# Binder design against an ABC transporter domain-containing protein

A phenylalanine on a target helix, with a methionine and an arginine nearby, was the landmark of this site. The target was an ABC transporter domain-containing protein from bony vertebrates (Euteleostomi), possibly a single domain of it.

Target sequence: MGELTPVNGIRHAHRNLKIGYFSQHHVDQLDLNVCSIELLLNKFPGRNEEEYRHQLGGYGITGELATRPVASLSGGQKSRVAFAQMTMPW

Starting minibinder, 88 residues: HFRSKLAKRFDKQVKRWERILRRVKKRAKSKDDFIDQMVKYYERFTEVMIEEFLDVADEFGVEVTDEEIEEFYETASREFIRIYRKVQ

Folding the sequences together gives this model.
């Protein structure tokens, strides 16, 4: 702190906050109040439920995990849902 | 120029990360292990790319908005997914 000017220290702190914020952006954008199937349906409408379940299943989100609220999933499971969304065939 | 320098750094990182992900694929113990690593490397890659963006902006004295950072993030995110699809 004493080795940096106040202005430079403030800029470095804001920079690190921006990097941290955007590195988690993919998970932070998930609607926690719906299930994973609804997430995919809302973003990629027009497919049947089995297609969404197939996509989620490729990332280990199967059975009742696909129908519980995203909020109830572990951090690792949330990240897998985000990946399922990002890799959805269009 | 700012955009030219940024594009060069972006391209270098894309090539580097493609090599990294191919090595991870070859050494993965299972599909589940590979997915776990891809989730972690995605976060690392996006951190690196946002840092590159901010570094180049600082070098040229360019102030960037949160909207510009988000647009760049989306570009980087799409590129990681493209690499992931090539490697798997």
């Amino acid at each position: 702190m004493g080795e940096l000017t106040p202005v430079n220290g403030i800029r470095h702190a804001h920079r690190n906050l921006k990097i941290g914020y955007f590195s988690q952006h993919h998970v932070d954008q998930l609607d926690l109040n719906v299930c994973s199937i609804e997430l995919l349906l809302n973003k990629f409408p027009g497919r049947n439920e089995e297609e969404y379940r197939h996509q989620l299943g490729g990332y280990g989100i199967t059975g009742e995990l696909a129908t519980r609220p995203v909020a109830s999933l572990s951090g690792g499971q949330k990240s897998r849902v985000a990946f399922a969304q990002m890799t959805m065939p269009w | 120029h700012f955009r030219s320098k940024l594009a060069k750094r972006f391209d270098k990182q894309v090539k580097r990360w493609e090599r990294i992900l191919r090595r991870v694929k070859k050494r993965a113990k299972s599909k589940d292990d590979f997915i776990d690593q891809m989730v972690k490397y995605y976060e690392r890659f996006t951190e690196v790319m946002i840092e590159e963006f901010l570094d180049v902006a600082d070098e040229f004295g360019v102030e960037v908005t949160d909207e510009e950072i988000e647009e760049f993030y989306e570009t980087a995110s799409r590129e990681f997914i493209r690499i992931y699809r090539k490697v798997q």

All structures and outcomes here were computed, not measured in a laboratory. The starting design, the first lead, met the target through its helices 2 and 3. Every replacement was made in the binder, on the current lead.

## Candidate 1

The p.Lys31Ala + p.Tyr42His + p.Ile69Ala variant was set against the current lead, and its predicted binding was inferior. Binder Ala31 lost a faint contact with target Gly58, while Ala69 still met target Phe22. Binder His42 kept target Phe83 and Met86 but no longer reached His26. No single replacement could be blamed.

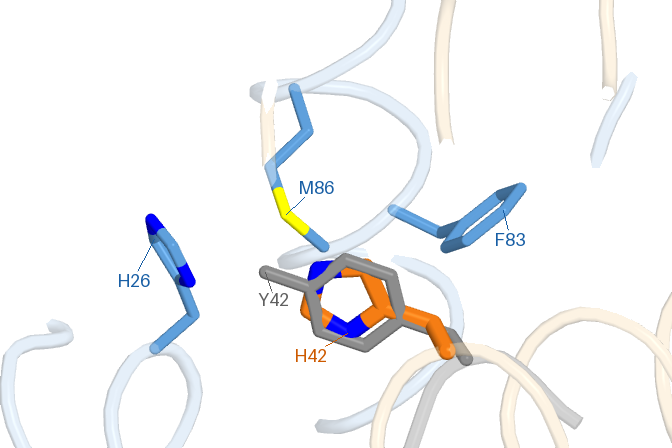
Binder p.Tyr42His with target His26, Phe83 and Met86, showing the old side chain in gray, the new in orange and the target residues in blue. In every panel, a dashed line is a polar contact in that particular model; the text counts only contacts that most of the models share.

## Candidate 2

In helix 2, p.Leu54Ala greatly weakened predicted binding. Alanine still touched target Arg15, but probably covered less of its aliphatic stem. Further along the helix, contacts with target Ser79 and His26 were rearranged or lost.

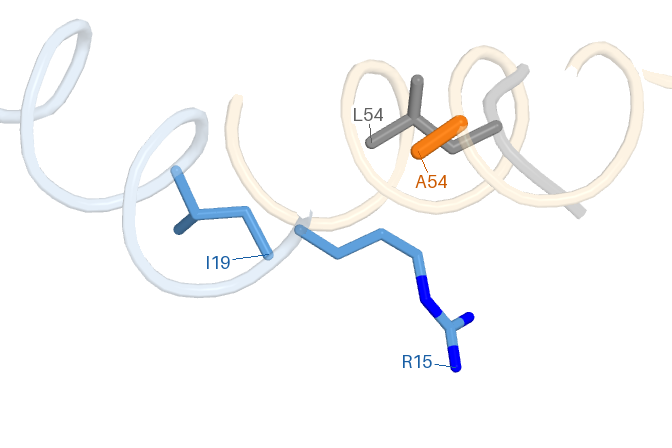
Binder p.Leu54Ala with target Arg15 and Ile19.

## Candidate 3

In the model, p.Phe80Arg rendered the binder far less sticky. Binder Phe80, in helix 3, had rested against target Phe83; with arginine, the complex could not be placed reliably. A charge was probably poorly tolerated in this aromatic contact.

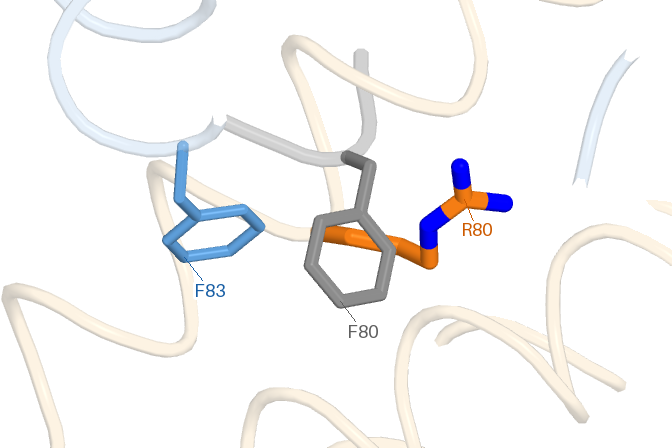
Binder p.Phe80Arg with target Phe83.

## Candidate 4

The p.Glu51Val variant was essentially indistinguishable from the current lead in predicted binding and was not adopted. Valine kept the packing on target Ile19 but gave up a salt bridge to target Arg15. That bridge seemed dispensable, perhaps because binder Asp55 and Asp58 also paired with Arg15.

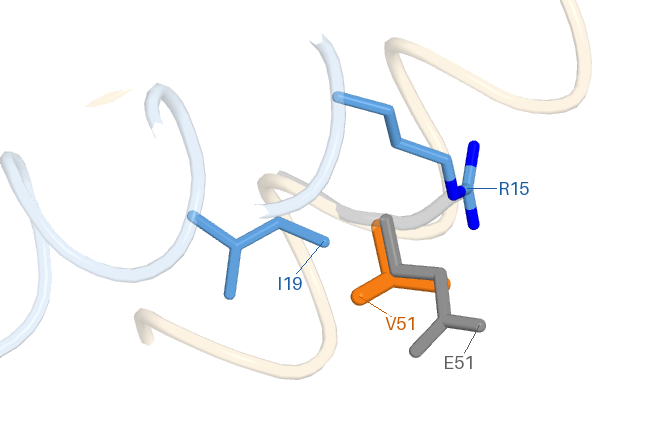
Binder p.Glu51Val with target Arg15 and Ile19.

## Candidate 5

The helix 2 replacement p.Met38Phe sharply weakened modelled binding. The ring reached target Tyr59 as well as Phe83, but the binder shifted, and its residues 39, 42 and 43 lost contacts with target Ser79 or His26. A rigid ring probably fitted poorly where flexible methionine had sat.

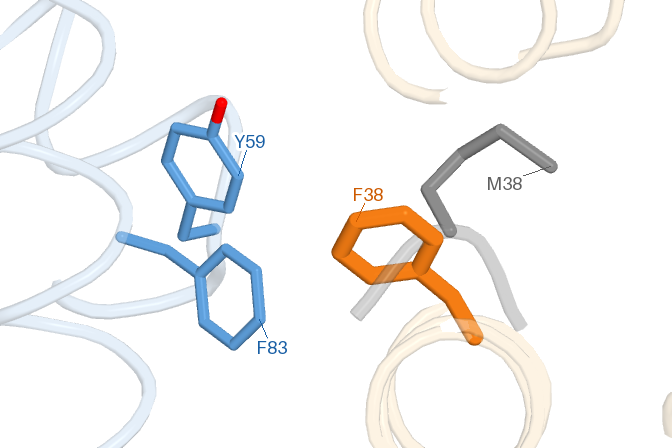
Binder p.Met38Phe with target Tyr59 and Phe83.

## Candidate 6

Together, p.Asp32Glu + p.Glu43Tyr + p.Asp55Glu made the binder much less sticky in the prediction. Binder Glu32 lost the salt bridge and backbone hydrogen bond to target Arg80, and Glu55 lost the bridge to target Arg15. Binder Tyr43 met target Ser79 instead of His26. Conserving charge had not conserved the bridges, though the individual costs remained unknown.

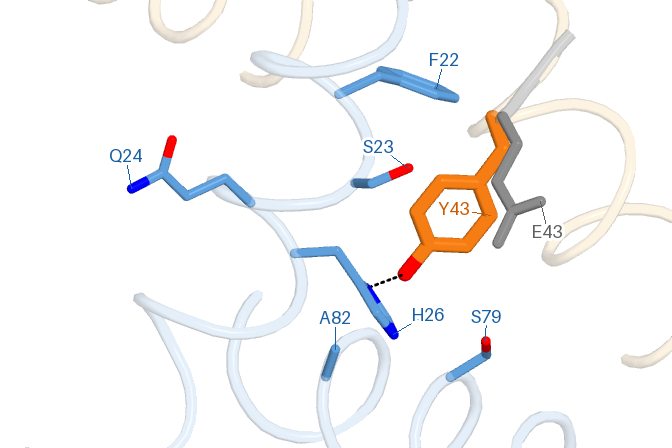
Binder p.Glu43Tyr with target residues including Gln24, His26 and Ser79.

## Candidate 7

Against the current lead, p.Glu47Gln + p.Asp55Tyr + p.Ile81Gln showed far inferior predicted binding. Binder Gln47 lost target Ser23, and Tyr55 lost the bridge to target Arg15. Binder Gln81 hydrogen-bonded to the backbone of target Met86 but abandoned Phe83 and Thr87. Any of these losses could have contributed.

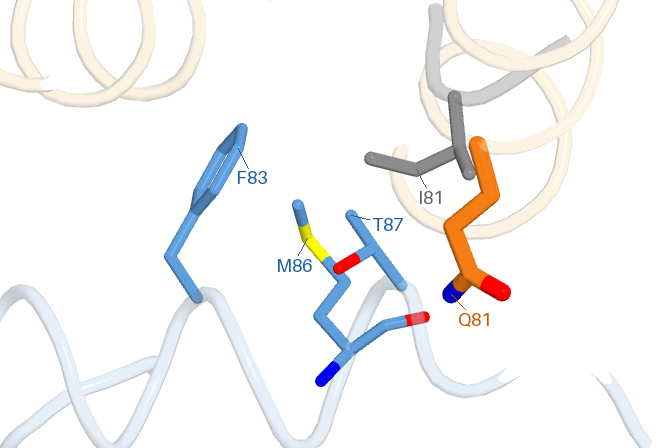
Binder p.Ile81Gln with target Phe83, Met86 and Thr87.

## Candidate 8

In helix 3, p.Ile69Ser strengthened predicted binding and became the current lead. Serine kept the contact with target Phe22 and added a hydrogen bond to target Lys18. Binder Ile50 now reached Phe22 too, and Leu54 reached Lys18. A small polar side chain probably let the helices settle closer while giving the lysine a partner.

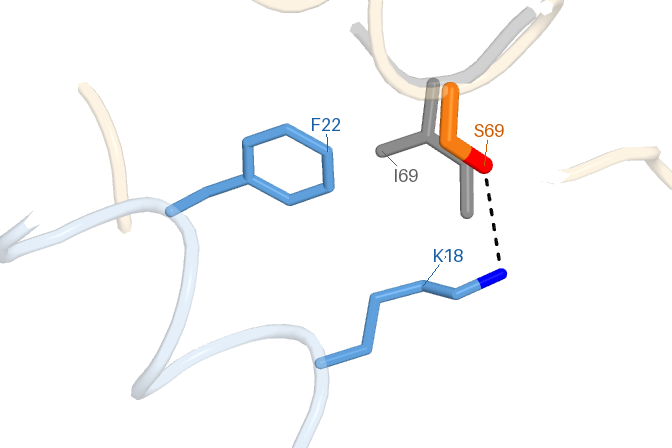
Binder p.Ile69Ser with target Lys18 and Phe22.

## Candidate 9

With p.Tyr42Leu, the binder became less sticky in the model. Leucine in helix 2 met the same target residues, His26, Phe83 and Met86, so the contacts alone did not explain the decline. Tyrosine's broad ring may have covered them better.

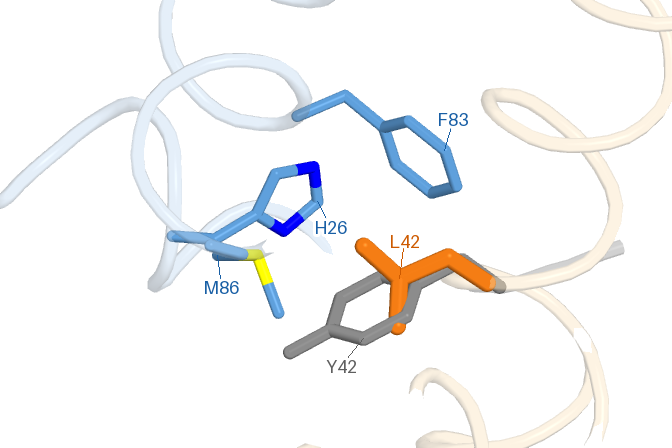
Binder p.Tyr42Leu with target His26, Phe83 and Met86.

## Candidate 10

The p.Val39Ala variant fell far below the current lead in predicted binding. Valine in helix 2 had packed against target Ser79 and Phe83, whereas alanine only grazed Ser79. The missing methyl groups probably left a gap beside the target's ring.

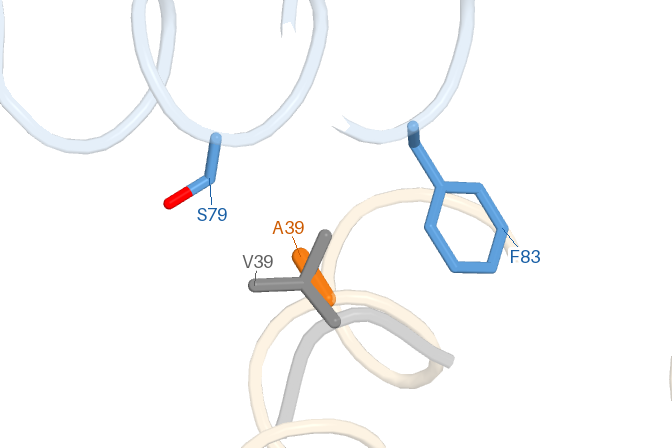
Binder p.Val39Ala with target Ser79 and Phe83.

## Candidate 11

The combination p.Val39Ile + p.Asp58Glu + p.Glu70Met strengthened computed binding, and all three were carried into the current lead. Binder Ile39 kept target Ser79 and Phe83 and also reached Arg80. Binder Met70 traded a hydrogen bond to target His25 for packing on Phe22, while Glu58 lost salt bridges to target Arg11 and Arg15. Added nonpolar contact may have outweighed the polar losses, but no replacement was tested alone.

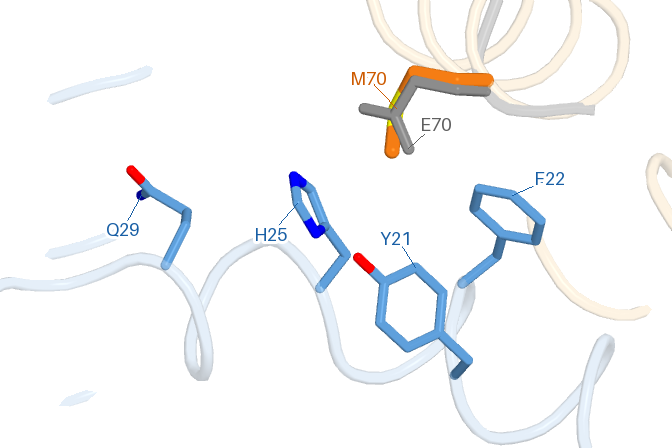
Binder p.Glu70Met with target Tyr21, Phe22, His25 and Gln29.

## Candidate 12

On this lead, p.Tyr42Leu rendered the binder far less sticky in the model. Leucine kept target Phe83 and Met86 but this time lost His26, as did neighbouring binder Glu43. Helix 2 also lost packing on target Ile19 and Lys18. Tyrosine again appeared to span the site better.

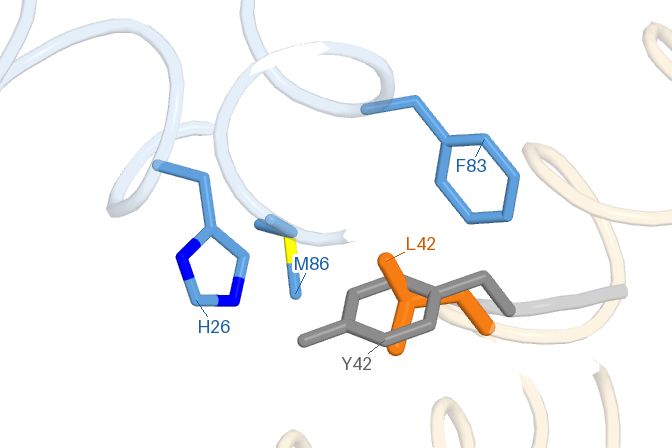
Binder p.Tyr42Leu with target His26, Phe83 and Met86.

## Candidate 13

The p.Lys26Arg + p.Tyr42Leu + p.Glu47Lys variant was far inferior to the current lead in predicted binding. Binder position 26, in helix 1, had no stable target contact before or after. Binder Leu42 again missed target His26, and Lys47 kept target Ile19 but lost Ser23. The leucine alone could have accounted for the decline.

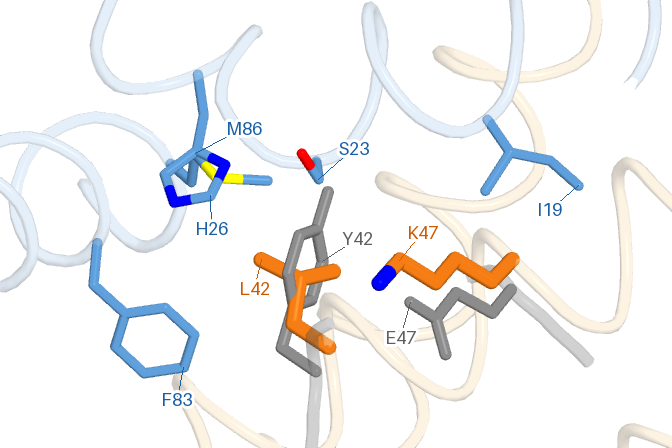
Binder p.Tyr42Leu + p.Glu47Lys with target Ile19, Ser23, His26, Phe83 and Met86.

## Candidate 14

The set p.Tyr42Leu + p.Glu43Asn + p.Ile81Val greatly weakened predicted binding. Binder Leu42 and Asn43 both lost target His26, and Asn43 also lost glutamate's hydrogen bond to target Gln24. Binder Val81 retained target Met86 and Thr87; its own effect could not be separated.

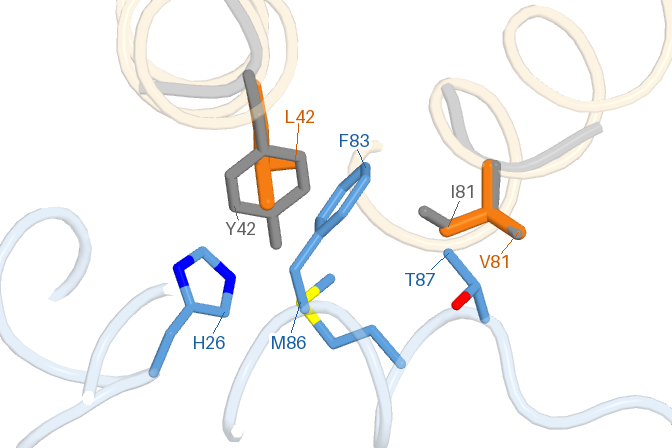
Binder p.Tyr42Leu + p.Ile81Val with target His26, Phe83, Met86 and Thr87.

## Candidate 15

Alone, p.Glu43Asn left the modelled binder much less sticky. Glutamate had hydrogen-bonded to target Gln24 and lain against His26, whereas asparagine merely brushed Ser23 and His26. The shorter, neutral side chain probably lacked the reach or charge this polar patch favored.

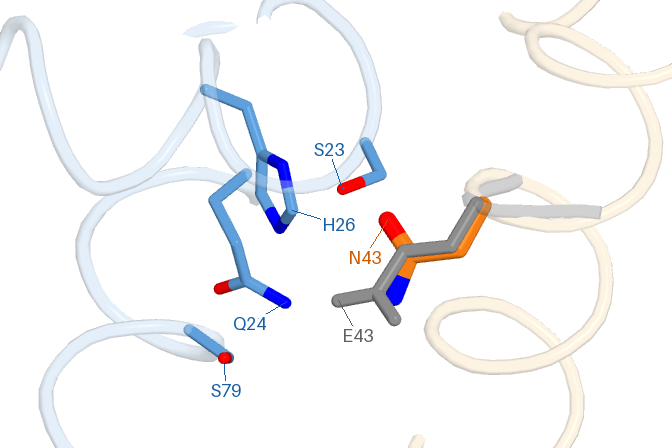
Binder p.Glu43Asn with target Ser23, Gln24, His26 and Ser79.

## Candidate 16

Compared with the current lead, p.Lys12Phe + p.Tyr42Leu + p.Glu43Asn had inferior predicted binding. Binder position 12, in helix 1, formed no lasting target contact either way, and Asn43 had none left. Binder Leu42 retained target His26, Phe83 and Met86. The decline was milder than with either p.Tyr42Leu or p.Glu43Asn alone on this lead, which the contacts did not clearly explain.

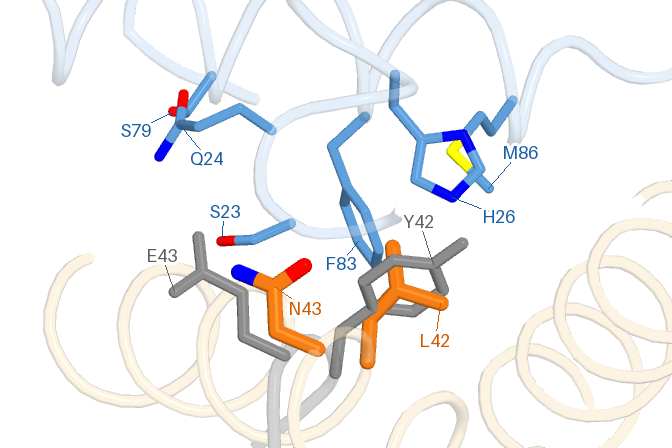
Binder p.Tyr42Leu + p.Glu43Asn with target residues including Gln24, His26, Phe83 and Met86.

## Candidate 17

The replacements p.Glu43Leu + p.Glu47Lys + p.Met70Leu severely weakened predicted binding. Binder Leu43 touched target His26 but could not hydrogen-bond to Gln24. Binder Lys47 lost target Ser23, while Leu70 stayed on target Phe22. Removing two acids and adding a lysine may have suited this basic surface poorly, though the causes were not isolated.

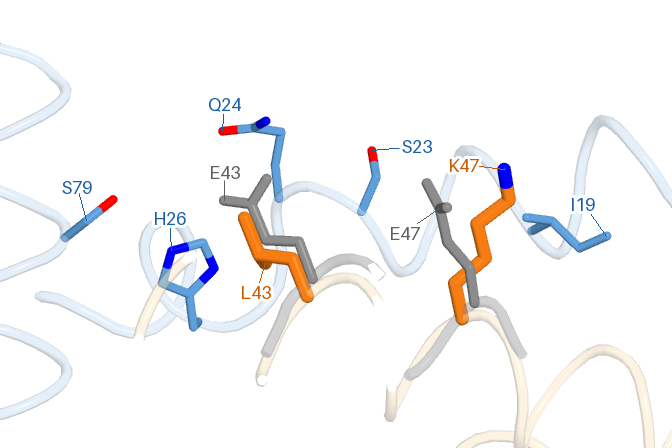
Binder p.Glu43Leu + p.Glu47Lys with target Ile19, Ser23, Gln24, His26 and Ser79.

## The resulting design

Candidate 11 was the best overall, carrying p.Val39Ile + p.Asp58Glu + p.Ile69Ser + p.Glu70Met. Its predicted binding was far better than the starting design's, and its interface was modelled with confidence.

Final sequence: HFRSKLAKRFDKQVKRWERILRRVKKRAKSKDDFIDQMIKYYERFTEVMIEEFLDVAEEFGVEVTDEESMEFYETASREFIRIYRKVQ

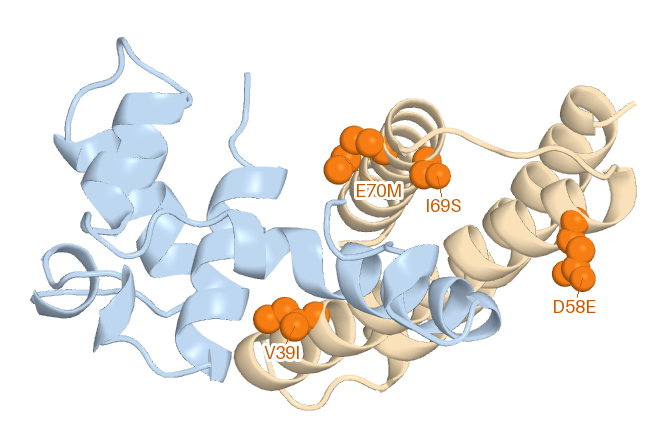
The final complex, with the target in pale blue, the binder in pale orange and the side chains that differ from the start as orange spheres.

## What the target wanted

The predictions favored close nonpolar packing around target Phe83, with binder Phe80, Tyr42 and a branched side chain at 39. Binder Met38 was preferred to phenylalanine. Around target Phe22, they favored small, polar Ser69, which also bonded to target Lys18, alongside binder Ile50 and Tyr73. Binder Met70 and Ile39 were supported only as part of a combination.

The models also favored binder Leu54 against target Arg15 and Lys18, and binder Glu43 facing target Gln24 and His26. Binder Asp32 and Asp36 paired with target Arg80, Asp55 with Arg15, and Glu47 and Ile81 lined the interface, but none was tested alone. The salt bridges from binder positions 51 and 58 appeared expendable.

The predictions argued against a positive charge at binder position 80, an aromatic ring at 38, alanine at 39 or 54, leucine at 42 and asparagine at 43.